Reading the interface of a carboxymuconolactone decarboxylase minibinder

The target is a bacterial carboxymuconolactone decarboxylase: MAETPDFGTFGRFQETPIGEMSPDMKDAYDFTMKLRGVVPGPHKIWLANPKLSKTIVPTGYYYQQESTLTKAEIEIVTNIINGQWRAAYGNYEHEQIGEKQGHLEPKSVEALIAGLPTTFADSREQSVYELALALASHRVVPTGLYKRCKDLLGDAGIVDVTVLMGWFTMVSLTLMAFDVPSNAVGLDQ

The starting design is a 63-residue minibinder: MSELERLAREAYEAIVSGSPDAREASREFRRVLYSYGTPEEKVVYYDVAIALLRLRQRLEARR

Modelled complex:
């Protein structure tokens, strides 16, 4: 027996049109629009819990605009995490972003996704890679690696890496739970 | 044969033969999986996609 596919406006998720939003949801929507200019990706889904959504929006903005990490460094972390979770939406998007905007070699990005060893000529990129891989593999961070990361990235950079790993885990889990395909657009509002 | 099964087979064959098209074939398989795969197909083919990436890198390292 063939199953009817689940669907909504964004994977399984049925978005609420602006004119139908509760006051709390409209407030969260307006907050997101004020800070981001758009309701991107999993933020479309997080609006279902407006109180929680408002706590999340500034973090996405931070990584878009204010992070201490370079674009290459962000994409190294992101591709490790997306590959670990096998996240359809994120894998498709960030493989390309890593190559085009991060200027990462395609073979390196593939290794990040697959959890295979790779190397980066830039010492900051290498330290970000090693730190993220160690943590993604549920391992302790050796003293030598920690010291190199502190020397190259500082405490703020280490915090940025660890929080980014959590951020893309949260993004991946949300999009996976609602089966959002990589070509999803959602409502135009 | 489903489209995803065909694309996975084509990617595998390109990889093991050392075809210059192997990267593109693997990427096309992943694109279709990520954009159009049903949940049931994703249960099966996500692991295949990662295995194909790993296989290609292993074979290229031997050449």
């Amino acid at each position: 027996m063939a199953e009817t596919p689940d669907f909504g406006t964004f994977g399984r998720f049925q978005e609420t049109p602006i004119g139908e939003m509760s006051p709390d949801m409209k407030d969260a929507y307006d907050f997101t629009m004020k800070l981001r200019g758009v309701v991107p990706g999993p933020h479309k889904i997080w609006l279902a819990n407006p109180k929680l959504s408002k706590t999340i929006v500034p973090t996405g903005y931070y990584y878009q605009q204010e992070s201490t990490l370079t674009k290459a460094e962000i994409e190294i972390v992101t591709n490790i995490i997306n590959g670990q979770w096998r996240a359809a939406y994120g894998n498709y998007e960030h493989e390309q972003i890593g190559e085009k905007q991060g200027h990462l070699e395609p073979k390196s990005v593939e290794a990040l996704i697959a959890g295979l060893p790779t190397t980066f000529a830039d010492s900051r990129e290498q330290s970000v890679y090693e730190l993220a891989l160690a943590l993604a593999s549920h391992r302790v961070v050796p003293t030598g690696l920690y010291k190199r990361c502190k020397d190259l990235l500082g405490d703020a950079g280490i915090v940025d890496v660890t929080v980014l790993m959590g951020w893309f885990t949260m993004v991946s889990l949300t999009l996976m739970a609602f089966d959002v395909p990589s070509n999803a657009v959602g409502l135009d509002q | 044969m489903s489209e995803l099964e065909r694309l996975a087979r084509e990617a595998y064959e390109a990889i093991v033969s050392g075809s210059p098209d192997a990267r593109e074939a693997s990427r096309e398989f992943r694109r279709v999986l990520y954009s159009y795969g049903t949940p049931e197909e994703k249960v099966v083919y996500y692991d295949v996609a990662i295995a194909l990436l790993r296989l290609r890198q292993r074979l290229e390292a031997r050449r």

The binder meets the target with its second and third helices. The site offers acidic residues (E95, E99, E110, D179), basic ones (R86, K107), nonpolar surface around A88, Y92, I113, A114 and L116, and a loop carrying S182 and N183. All structures and outcomes here are a model's predictions, and none has been measured.

Each mutant is made from, and compared with, the best design so far, called the incumbent.

Problem. Binder Y34, on helix 2, rests against target A88, N91 and Y92, and its backbone hydrogen bonds to that of S182. What does Y34->K do?

Solution. It is predicted to diminish binding greatly. The model cannot place the mutant reliably, so its contacts are unknown. A thin, charged lysine probably cannot replace the broad packing surface of the ring.

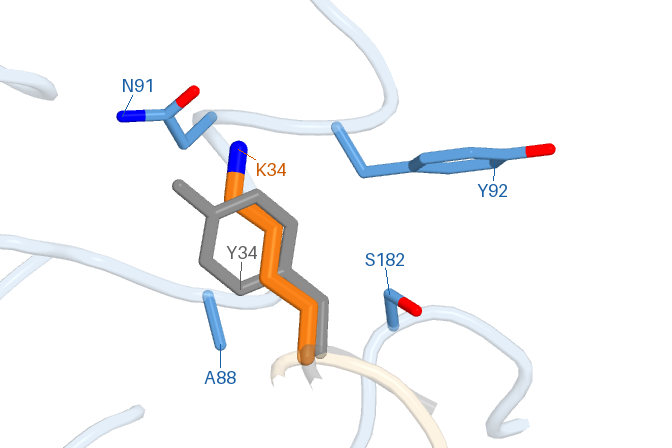
Y34->K beside target A88, N91, Y92 and S182, with the old side chain gray, the new one orange and target residues blue. These views use one predicted model apiece and draw its polar contacts as dashes; only those that persist from model to model count as bonds in the text.

Problem. Binder R27, on helix 2, forms salt bridges with target E95 and E99. How does R27->M fare?

Solution. Predicted affinity is about the same, and the incumbent stays. Methionine makes no lasting target contact. The lost bridges may contribute little overall, since exposed charges are also well satisfied by water.

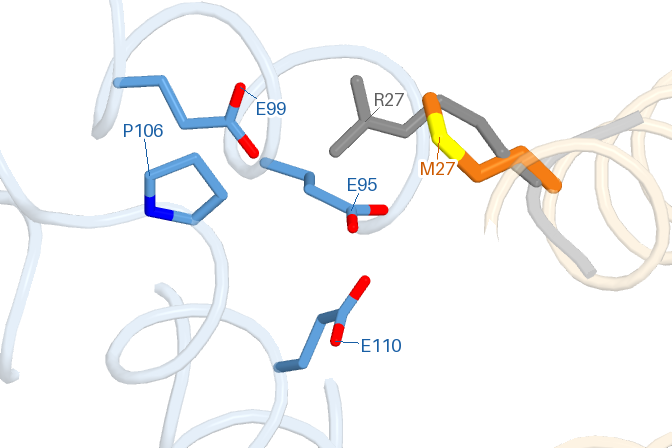
R27->M with target E95, E99, P106 and E110.

Problem. One turn earlier, binder R23 pairs with target E110. What follows from R23->M?

Solution. The mutation is predicted to be tolerated, without gain, and is not kept. Methionine lies against target P106 and K107, while binder Q57 leaves K107 for the backbone of target P117. New packing seems to offset the lost salt bridge.

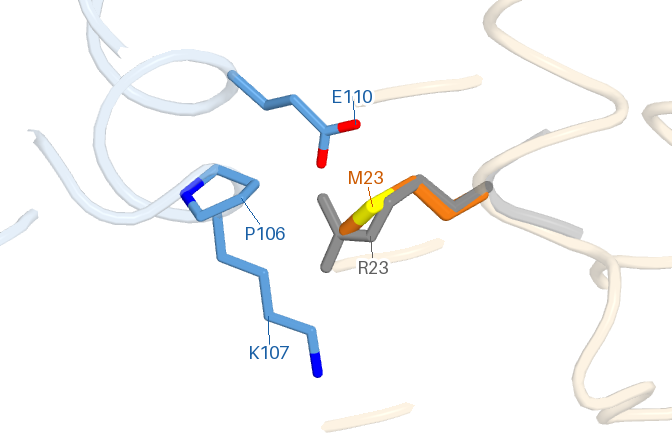
R23->M with target P106, K107 and E110.

Problem. Binder R54, on helix 3, touches target A114 and L116 and hydrogen bonds to the A114 backbone. What happens with R54->L?

Solution. The mutant is less likely to bind, by the model, and has no dependable bound arrangement. Leucine suits nonpolar neighbours in principle, but may lack the reach or hydrogen bonding needed here.

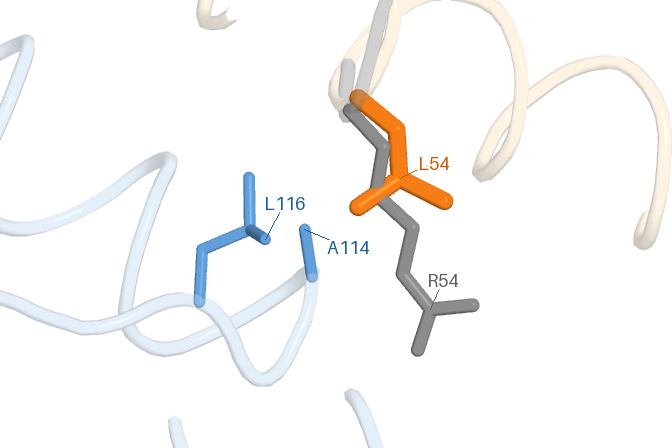
R54->L with target A114 and L116.

Problem. Next door, binder L53 sits against target E110, I113 and A114. What is the effect of L53->H?

Solution. It is predicted to be severely damaging, and the binder's placement becomes uncertain. A rigid, polar imidazole likely fits poorly on this largely nonpolar patch.

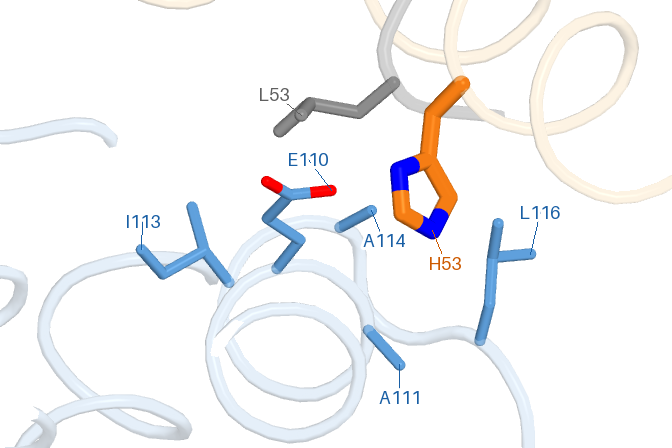
L53->H with target E110, A111, I113, A114 and L116.

Problem. The incumbent still has R23 bridging to target E110. What does reversing the charge with R23->E do?

Solution. Predicted affinity is lower, with no trustworthy structure to inspect. Repulsion between the new glutamate and target E110 is a plausible cause.

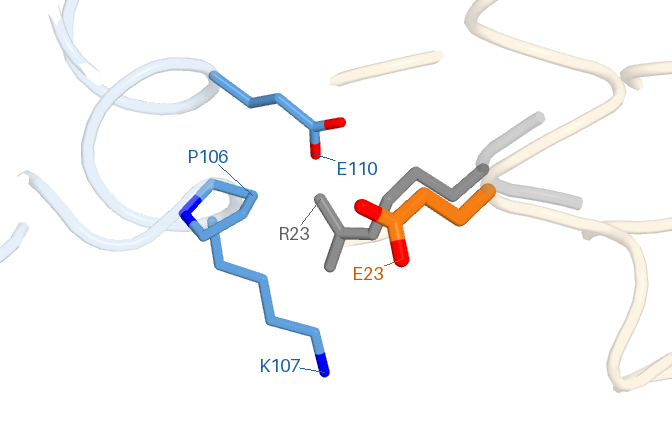
R23->E with target P106, K107 and E110.

Problem. R23->S replaces the same partner of target E110 with a small, neutral residue. How does it compare with the incumbent?

Solution. This too is predicted to diminish binding, and the contacts are unresolved. Repulsion cannot explain it. Serine probably gives up the bridge without supplying the packing that methionine does.

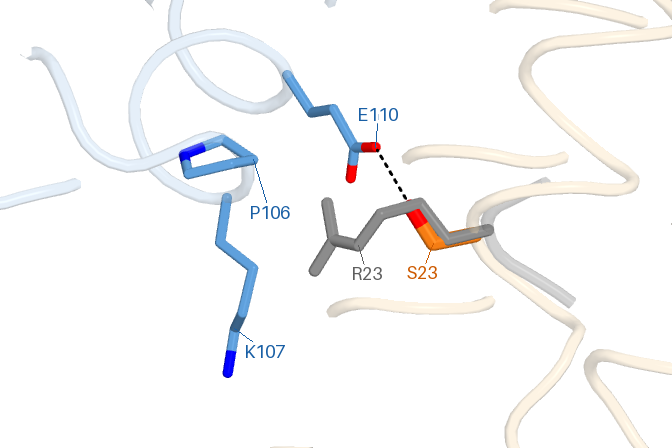
R23->S with target P106, K107 and E110.

Problem. Binder E60, near the end of helix 3, only grazes target K107. What comes of E60->D?

Solution. Predicted binding is essentially unchanged, so E60 stays. The shorter aspartate has no stable partner, and binder Q57 loses its contacts with target K107, which suggests these matter little.

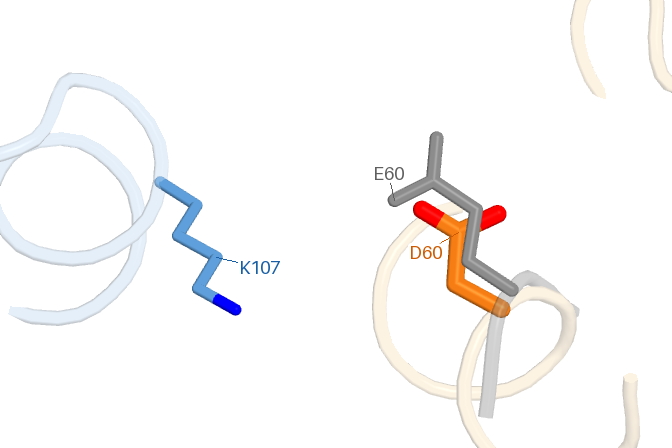
E60->D with target K107.

Problem. Binder S35, on helix 2, hydrogen bonds to target S182 through both backbone and side chain, and touches N183. What does S35->A do?

Solution. It is predicted to be advantageous, and the mutant becomes the incumbent. Alanine keeps the backbone bond and the N183 contact, while binder Q57 lets go of target K107. Alanine's preference for helices, and having no hydroxyl to strip of water, may outweigh the lost bond.

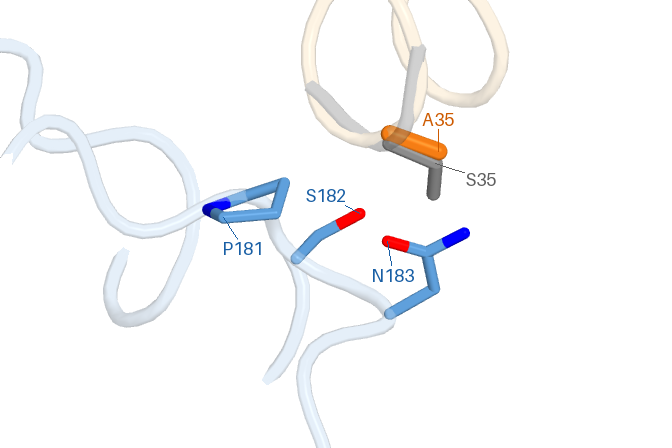
S35->A with target P181, S182 and N183.

Problem. Binder A35 now touches target N183 and bonds to S182 through its backbone. What about A35->T?

Solution. By the model, binding is less likely, and alanine stays. Threonine touches N183 and restores a side-chain bond to S182, but binder positions 34 and 35 each lose a backbone bond to that residue. Its branched side chain may disturb the close fit against the loop.

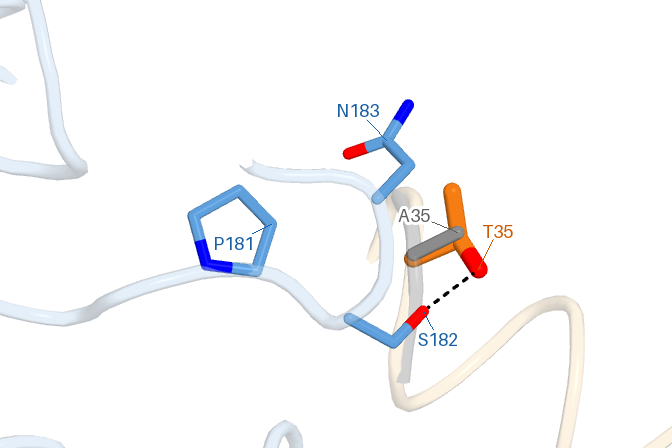
A35->T with target P181, S182 and N183.

Problem. In this incumbent, R23 leans on target P106 and E110 and keeps its salt bridge to the latter. What results from R23->F?

Solution. It is predicted to boost binding greatly and is carried forward. The ring lies across target P106, K107 and E110. Binder R30 gains a salt bridge to E110 and binder E60 one to K107, while binder Y46 loses its bond to the target R86 backbone. The flat ring likely covers this surface well, with R30 taking over the charge pairing.

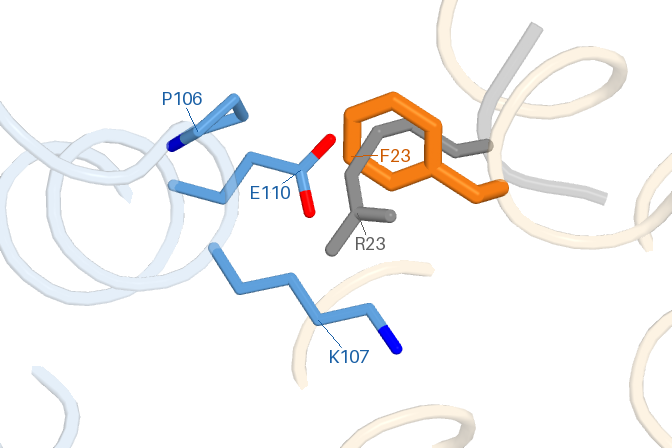
R23->F with target P106, K107 and E110.

Problem. Binder E28, on helix 2, has no persistent contact with the target. What does E28->R do?

Solution. Predicted affinity is higher, making this the incumbent. The arginine also stays clear of the target, and binder R54 loses its bond to target A114, so contacts do not explain the gain. A more positive binder may suit this acidic site at long range.

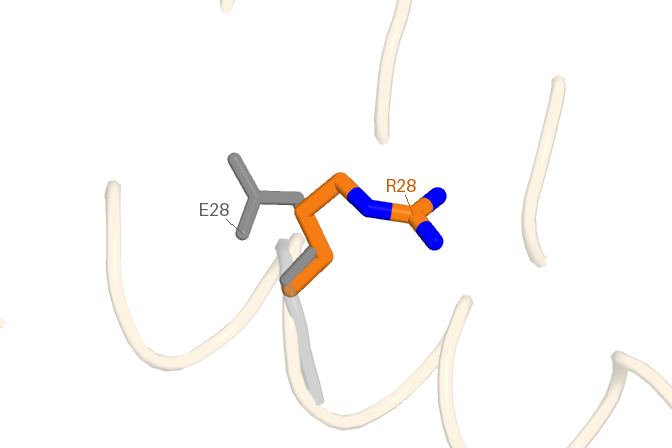
E28->R, with no target residue near enough to draw.

Problem. Binder Y34 still covers target A88, N91 and Y92, with backbone bonds to S182. How does Y34->E fare?

Solution. It is predicted to be damaging. Glutamate keeps the A88 and S182 contacts and hydrogen bonds to N91, but no longer packs against N91 or Y92. Binder R31 gains a bridge to target E95, while binder R30 loses its bridge to E110 and binder Y46 its bond to N91. As with lysine, the missing ring is the likely cost.

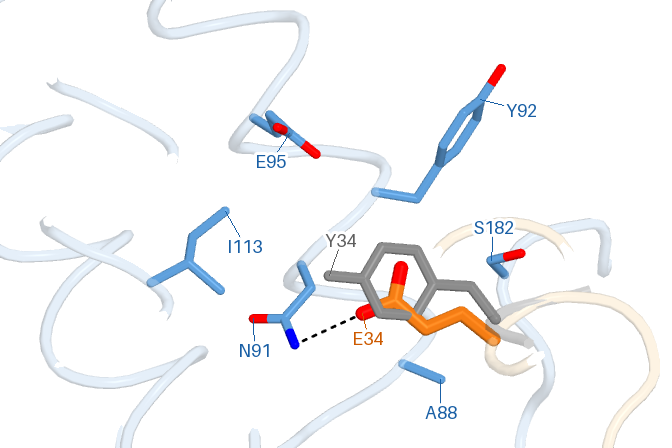
Y34->E with target A88, N91, Y92, E95, I113 and S182.

Problem. Binder Y46, on helix 3, lies against target R86 and hydrogen bonds to N91. What happens with Y46->W?

Solution. Predicted affinity holds roughly level, and tyrosine is retained. Tryptophan touches target R86, A88 and N91, so wider packing seems to balance the lost hydrogen bond.

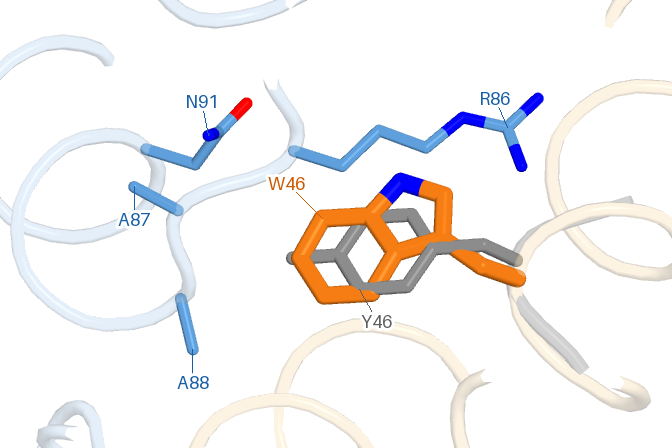
Y46->W with target R86, A87, A88 and N91.

Problem. Binder F23 rests on target P106, K107 and E110. What is the effect of F23->W?

Solution. The mutant is far less likely to bind, by the model. Tryptophan touches P106 and hydrogen bonds to E110, but stops packing against K107 and E110. Added contacts from binder I50 to target I113 and binder R54 to A114 do not rescue it. The larger ring probably cannot settle where phenylalanine does.

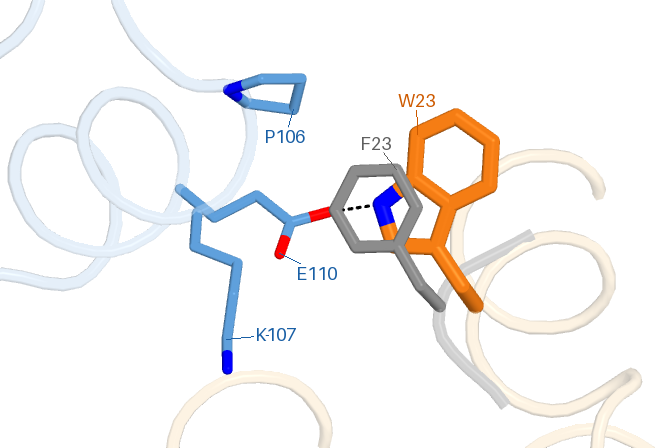
F23->W with target P106, K107 and E110.

The best design carries R23->F + E28->R + S35->A, with a confidently modelled interface and much higher predicted affinity than the start: MSELERLAREAYEAIVSGSPDAFEASRRFRRVLYAYGTPEEKVVYYDVAIALLRLRQRLEARR

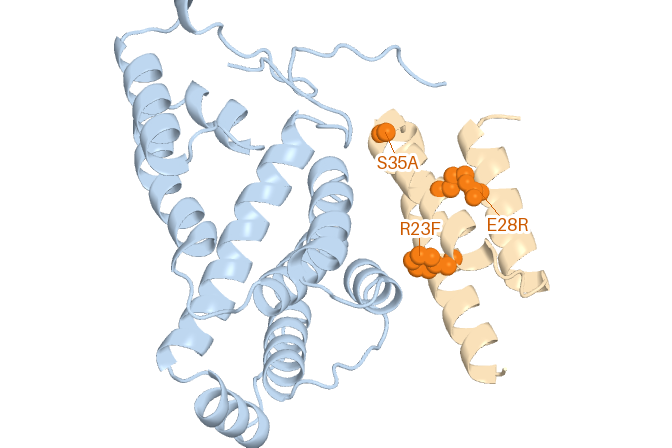
The final complex, with the target pale blue, the binder pale orange and the changed side chains as orange spheres.

The predictions favor an interface carried by well-fitted packing: binder F23 on target P106, K107 and E110, binder Y34 on A88, N91 and Y92, and binder L53 and R54 on the patch around A114 and L116. They prefer a small alanine at binder position 35, against the target's S182 loop, and arginine over glutamate at position 28. Position 46 accepts tyrosine or tryptophan. Salt bridges surround these contacts, though those of binder R27 appear dispensable. On the binder, the predictions argue against lysine or glutamate at 34, histidine at 53, leucine at 54, threonine at 35, and a small, acidic or oversized side chain at 23.